Design review of a minibinder against a putative low-complexity protein from Pseudomonadota

Target sequence: MRFFSPLFFLSILFITNSYADDATDNPEPVLVINGCVIQPKTICQKADLRNADLRHAQLMQADLSGANLQGANLARADLRHINLTGANLQDANLLAVDAWAGFLQGANLQNASLIGANLEFARLSATNLENANLEGADLEMAMLPKAKLINANLRNTNLQETKFYNTDLYGADLTGAKIRYTIFQDAQMEKCTACPVNW

Starting binder, 82 residues: MTKEELKEEVRAIAAKFARRFVEKEGKDAAKEQKQEGRNEFKDHMEEYMDEINEEYGGIFDKEEFVQIALDTYEKTVAEETQ

Computed backbone of the complex, before any changes:
């Protein structure tokens, strides 16, 4: 265990997930990973953030389009209005993220954990959510046309007013989901548990 | 879908989005981020209209319906932050 390296302590000790801090004369430490400054409104298109520890990160309105976040830990990050279009989030941990009104079109979230995530109003067109765990997530008013939810866990989700136009729900599990006013037009629902297969 | 039905739908989306935005951010933050919130809602509605036009063959004037939605959004934010 290395705990007396001054340079190591200084570079780690002041990583903060706050986008607002008490006024000080000293610069706040900012997390930087492979040239991407982790802060609200940052522009890090196509950044390499594989396996990054981004727990509680403040990334509201950031542009991470095309970024590689494979295996990253984003648990409880603030992702409101984030641009993750075309990003690779395969195997990522998105536990309890706030991704309200986020742009995730074409992103790869295969095998990701989105347990308890806020995805209200999210844009998820053509998103790959195969084998993703969305248990307890809020997807109210989210748009998922052409998304792949093959074998996804949607248990206890809020799917009120969610739009599943041409969405692949093969093998998905919607047990306990709230589906009032949910649109399943042209959705594939074969082997889907608790889906309205006669919609 | 008729043009009038779509107008009603985009107004309903706008009002609900605006109320949820103010509810989640709080009145003071929503006021301070008024232009930013408007821009984010506009982007949302532009994407929504692209998806509607894909479904219905491109027959709806995107700019017209986005403006209808924005008018309702702005009115609702103003009402909810008084």
């Amino acid at each position: 265990m290395r705990f007396f390296s001054p340079l190591f302590f200084l570079s780690i000790l002041f990583i903060t997930n706050s986008y607002a801090d008490d006024a000080t004369d000293n610069p706040e430490p900012v997390l930087v990973i492979n040239g991407c400054v982790i802060q609200p409104k940052t522009i890090c298109q196509k950044a390499d953030l594989r396996n990054a520890d981004l727990r509680h990160a403040q990334l509201m309105q950031a542009d991470l389009s095309g970024a590689n976040l494979q295996g990253a830990n984003l648990a409880r990050a603030d992702l409101r209005h984030i641009n993750l279009t075309g990003a690779n989030l395969q195997d990522a941990n998105l536990l309890a993220v706030d991704a309200w009104a986020g742009f995730l079109q074409g992103a790869n979230l295969q095998n990701a954990s989105l347990i308890g995530a806020n995805l209200e109003f999210a844009r998820l067109s053509a998103t790959n959510l195969e084998n993703a765990n969305l248990e307890g997530a809020d997807l109210e008013m989210a748009m998922l046309p052409k998304a792949k939810l093959i074998n996804a866990n949607l248990r206890n989700t809020n799917l009120q007013e969610t739009k599943f136009y041409n969405t692949d729900l093969y093998g998905a599990d919607l047990t306990g989901a709230k589906i009032r006013y949910t649109i399943f037009q042209d959705a594939q629902m074969e082997k889907c548990t608790a889906c309205p297969v006669n919609w | 879908m008729t043009k009038e039905e779509l107008k009603e739908e985009v107004r309903a989306i706008a009002a609900k989005f605006a109320r949820r935005f103010v509810e989640k951010e709080g009145k003071d933050a929503a006021k301070e981020q008024k232009q930013e919130g408007r821009n984010e809602f506009k982007d949302h509605m532009e994407e929504y209209m692209d998806e509607i036009n894909e479904e219905y063959g491109g027959i709806f004037d995107k700019e017209e319906f986005v403006q209808i939605a924005l008018d309702t959004y702005e009115k609702t934010v103003a009402e909810e932050t008084q």

The site lay across the target's loops, where aromatic residues (W100, F103, F121) and methionines (M141, M143) sat among charged and polar side chains. Binder helix 1 set F17, R20, F21 and K24 against target W100 and made salt bridges to target R80, E120, E140 and E161. Binder helix 2 ran from target Q61 and H81, past R123 and M143, to K146 and Q185. The structures and binding effects described here, however plausible, are predictions and were not measured. Each step was made on the current lead, initially the starting binder, and compared with it.

Step 1, E36V, replaced a helix 2 glutamate that hydrogen-bonded to target Q61. Think of it as a neutral mutation for predicted binding. The valine only grazed Q61, binder E40 gained contact with target F103, and binder H44 and E47 came off target R123. The bond to Q61 appeared dispensable, and the current lead stayed.

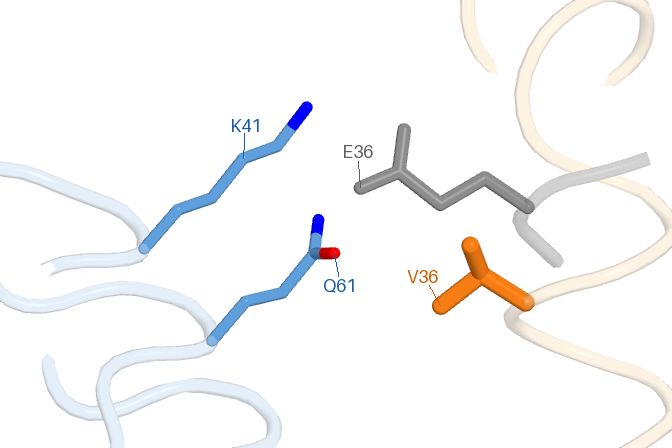
E36V beside target K41 and Q61, with the old side chain in gray, the new one in orange and target residues in blue. Here and below, any dashes link polar atoms that lie close in one sampled model; a bond that most other predictions lack is treated as absent in the text.

Step 2, H44V, changed a helix 2 histidine that rested against target F121 and R123. With it applied, predicted binding went down, and it was dropped. The variant could not be placed reliably on the target. A short, branched valine may have been unable to reach the surface that the ring had covered.

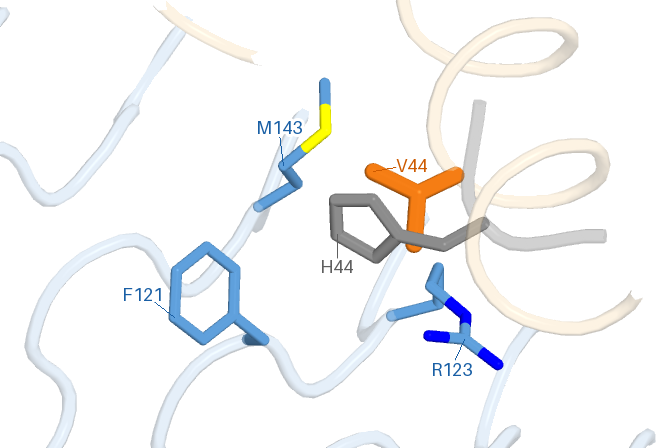
H44V with target F121, R123 and M143.

Step 3, K16I, altered a helix 1 lysine that formed salt bridges with target E140 and E161 and lay against M141. For modelled binding, it was harmful and was not kept. No dependable bound arrangement emerged, plausibly because isoleucine offered the two acids no compensating charge.

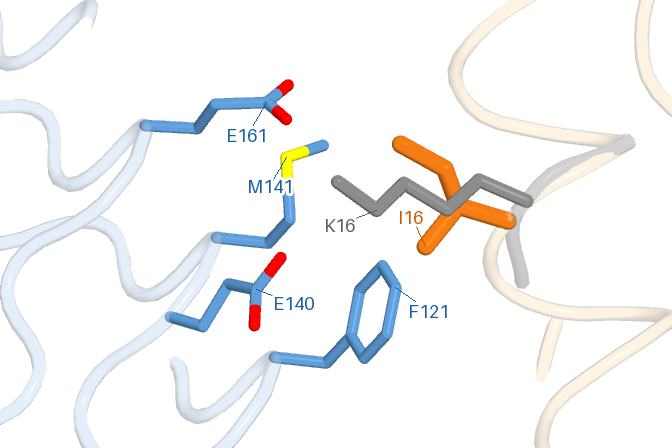
K16I laid onto the earlier design's pose, with target F121, E140, M141 and E161.

Step 4, E51Q, put an amide in place of a helix 2 carboxylate, on a side chain touching target M143 and P145. The variant's predicted grip loosened, and it was set aside. Its position on the target was uncertain. Glutamine is nearly the same size as glutamate, so the charge may have mattered, although the original contacts did not show why.

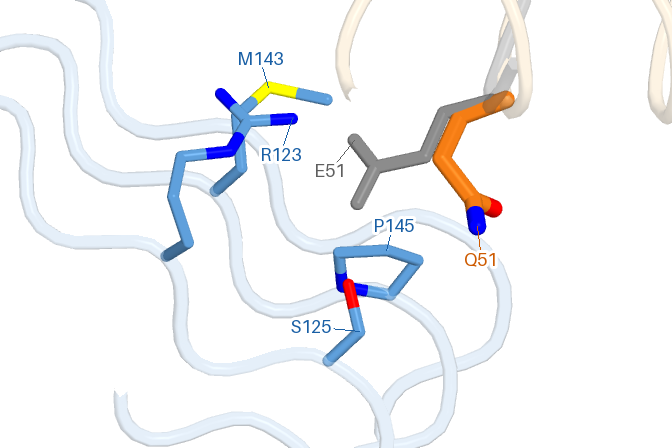
E51Q laid onto the earlier design's pose, with target R123, S125, M143 and P145.

Step 5, K16L, substituted leucine for the lysine paired with target E140 and E161. Its computed effect on binding was unfavorable, so the lysine stayed. This variant also lacked a trustworthy binding mode. That two differently branched hydrocarbons both fell short suggested that nonpolar contact with target M141 could not replace the salt bridges.

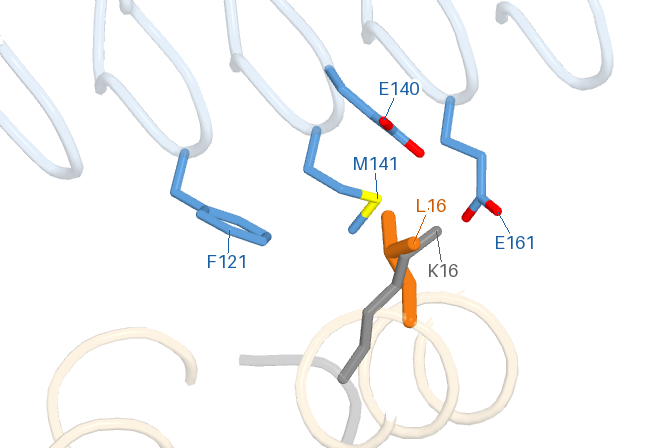
K16L with target F121, E140, M141 and E161.

Step 6, Y48Q, exchanged a helix 2 tyrosine that leaned on target M143. Think of it as a downgrade to predicted binding, and one that was not carried forward. The modelled complex was too uncertain to read contacts from. Aromatic rings pack well against methionine, and a smaller, polar glutamine probably made a poor substitute.

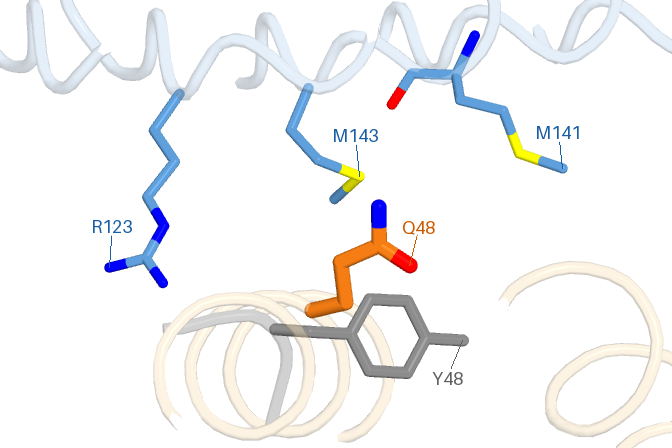
Y48Q with target R123, M141 and M143.

Step 7, K24I, changed a helix 1 lysine lying against target W100. When it was applied, predicted binding stayed about flat, and the current lead was retained. Isoleucine kept the W100 contact and also touched target R80. The tryptophan seemed to accept either the lysine's carbon chain or a branched hydrocarbon.

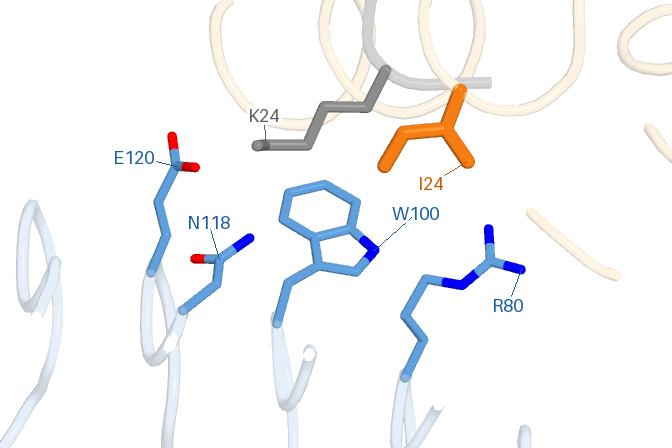
K24I with target R80, W100, N118 and E120.

Step 8, E40D, shortened a helix 2 glutamate that both touched and hydrogen-bonded to target H81. For modelled binding, it was inconsequential and was not adopted. Aspartate stayed against H81 but bonded to target Q61 instead, apparently trading one polar contact for another of similar worth.

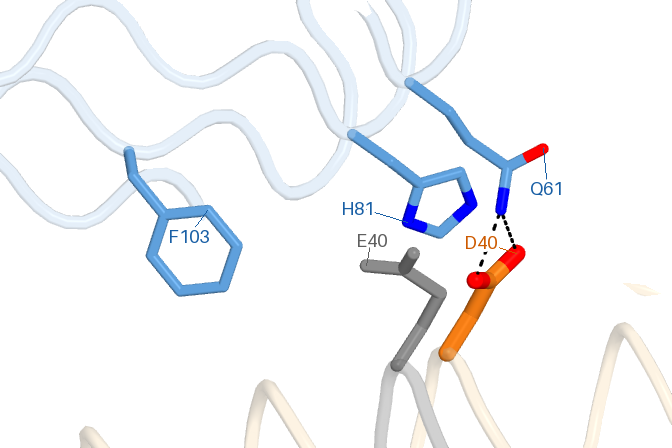
E40D with target Q61, H81 and F103.

Step 9, E47Y, replaced a helix 2 glutamate that hydrogen-bonded to target Q105 and lay along R123. The predicted grip neither tightened nor loosened appreciably, and the glutamate stayed. Tyrosine gave up both partners to sit against target F103, while binder E36 lost its bond to target Q61. The aromatic contact may have just offset those losses.

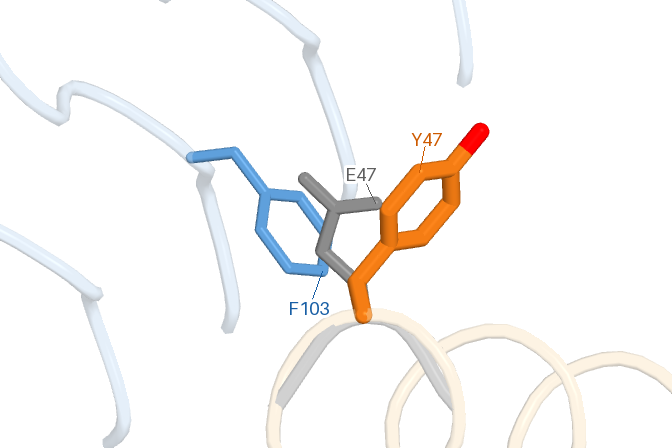
E47Y with target F103, the old binder laid onto the new pose.

Step 10, H44Y, put tyrosine where the helix 2 histidine met target F121 and R123. Its computed effect on binding was strongly favorable, and the variant became the current lead. Tyrosine kept both contacts, reached target M143 and hydrogen-bonded to the backbone of target M141. Elsewhere, binder E51 gained a salt bridge to target K146, while binder E36 and E55 lost their hydrogen bonds. Taken with H44V, this suggested that the position rewarded reach, with a ring to cover the nonpolar surface and a hydroxyl to meet the backbone.

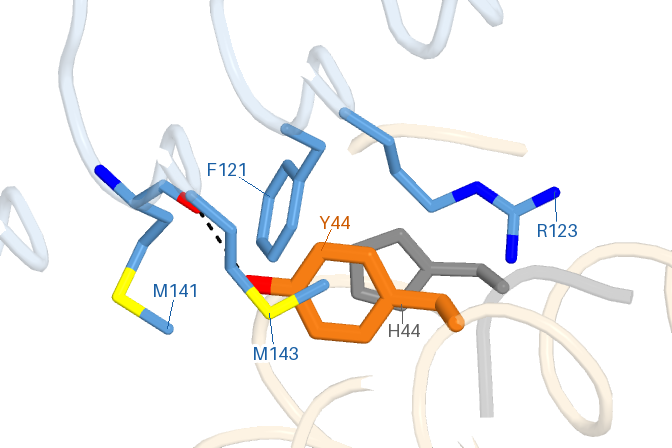
H44Y with target F121, R123, M141 and M143.

Step 11, F17L, changed a helix 1 phenylalanine nestled against target W100 and F121. Think of it as a downgrade to expected binding, which left H44Y as the current lead. Leucine touched target F121 and M141 but no longer W100, and binder K16 came away from F121. The broad ring was probably needed to span both target aromatics.

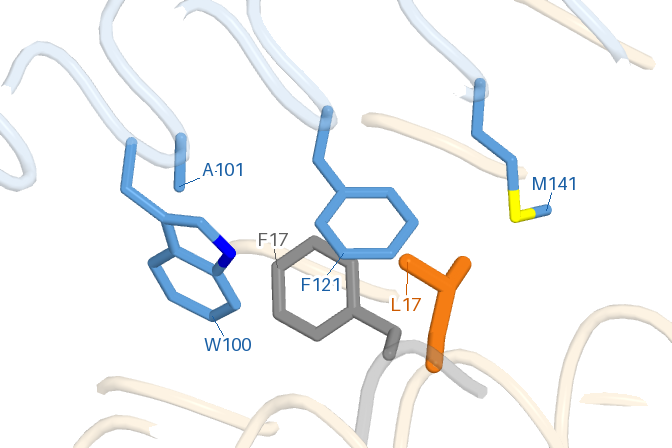
F17L with target W100, A101, F121 and M141.

Step 12, D43G, removed a helix 2 side chain that only brushed target R123. With it applied, predicted binding went up sharply, making D43G/H44Y the current lead. Glycine had equally little contact with R123. Binder F21 gained contact with target H81, while binder E47, E51 and E55 lost interactions with target Q105, K146 and Y165, respectively. These contacts did not explain so large a gain. Glycine usually destabilizes a helix, but here it may have let the binder settle differently.

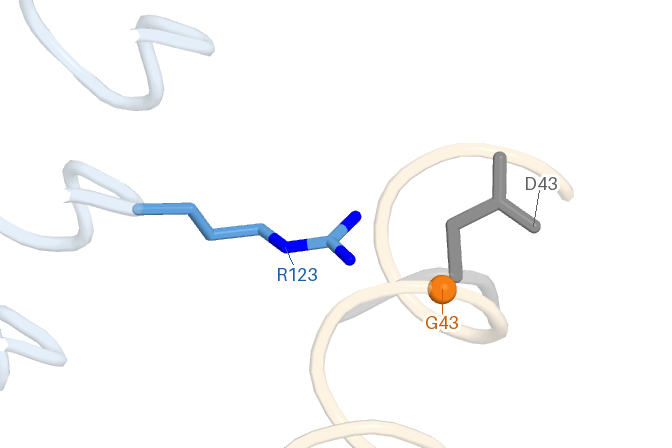
D43G with target R123.

Step 13, E55M, swapped a helix 2 glutamate resting on target Q185. For predicted binding, it was harmful and was discarded. Methionine kept Q185 and added target Y165, but binder F21 lost its contact with target H81. Extra packing at this end of the site may have cost some fit at the other.

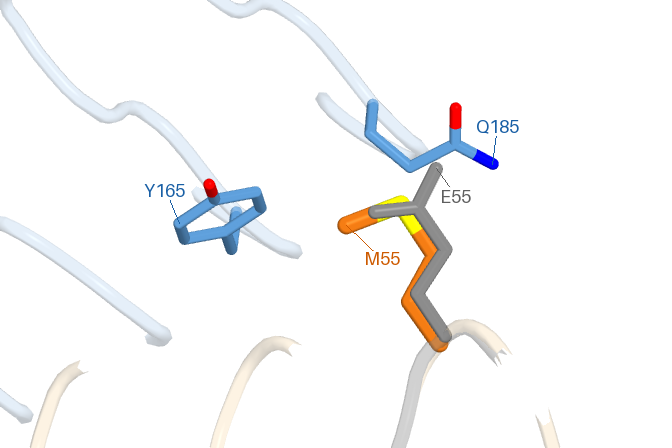
E55M with target Y165 and Q185.

Step 14 made F17L on the D43G/H44Y background, where the phenylalanine still lay against target W100 and F121. The modelled grip loosened greatly, and phenylalanine was kept. Leucine again traded W100 for target M141. Binder R20 also left W100, and binder K16 and E47 lost contact with target F121 and M143, respectively, although E47 regained its bond to target Q105. The wider retreat from W100 might account for the heavier penalty.

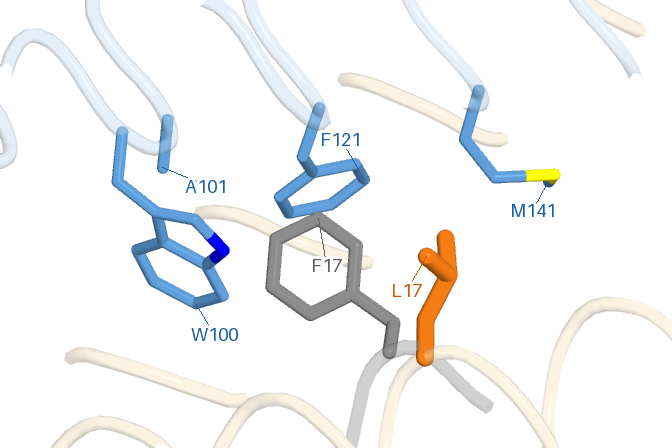
F17L with target W100, A101, F121 and M141.

Step 15, E40V, replaced the helix 2 glutamate that now touched target H81 and F103 and hydrogen-bonded to H81. Its predicted effect on binding was strongly favorable, and it joined the current lead. Valine sat against both rings without the hydrogen bond. Binder E36 now bonded to H81 and touched target Q61. On the other side of the balance, binder E25 lost its bond to H81, binder R20 left target F121, and binder E9 came near the like-charged target E161. Since aspartate had made little difference on the starting binder, the gain more likely came from a nonpolar surface than from shortening alone.

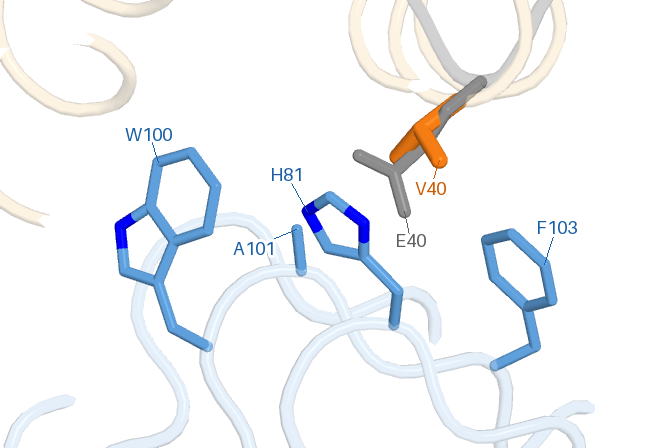
E40V with target H81, W100, A101 and F103.

The best design overall was E40V/D43G/H44Y, which ranked far above the start in predicted binding and had a confidently modelled interface.

Final sequence: MTKEELKEEVRAIAAKFARRFVEKEGKDAAKEQKQEGRNVFKGYMEEYMDEINEEYGGIFDKEEFVQIALDTYEKTVAEETQ

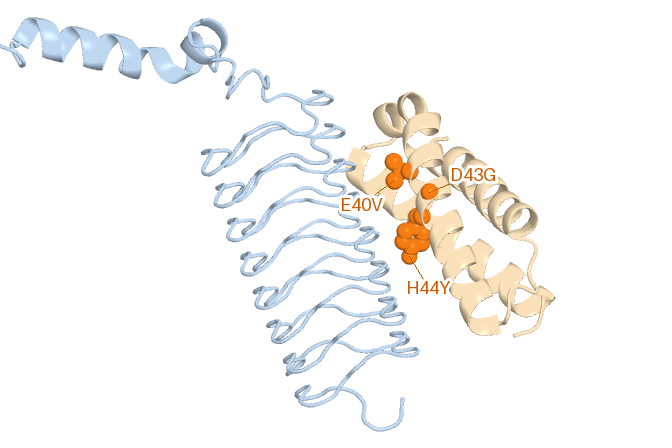
The whole final complex, with the target in pale blue, the binder in pale orange and side chains that differ from the start as orange spheres.

The predictions favored a binder that covered the target's aromatics and methionines while pairing with its acids. On binder helix 1, that meant a positive K16 for target E140 and E161, and an aromatic F17 across target W100 and F121. Binder I13, R20, F21 and E25 also contributed contacts but were never varied. On helix 2, the favored choices were a small nonpolar V40 against target H81 and F103, a long aromatic Y44 reaching the target M141 backbone, an aromatic Y48 on target M143, and glutamate at 51. Glycine was preferred to aspartate at 43, for unclear reasons, and binder positions 24, 36 and 47 each tolerated the one substitution tried. The predictions argued against aliphatic residues at binder position 16, giving up the rings at 17, 44 or 48, glutamine at 51 and methionine at 55.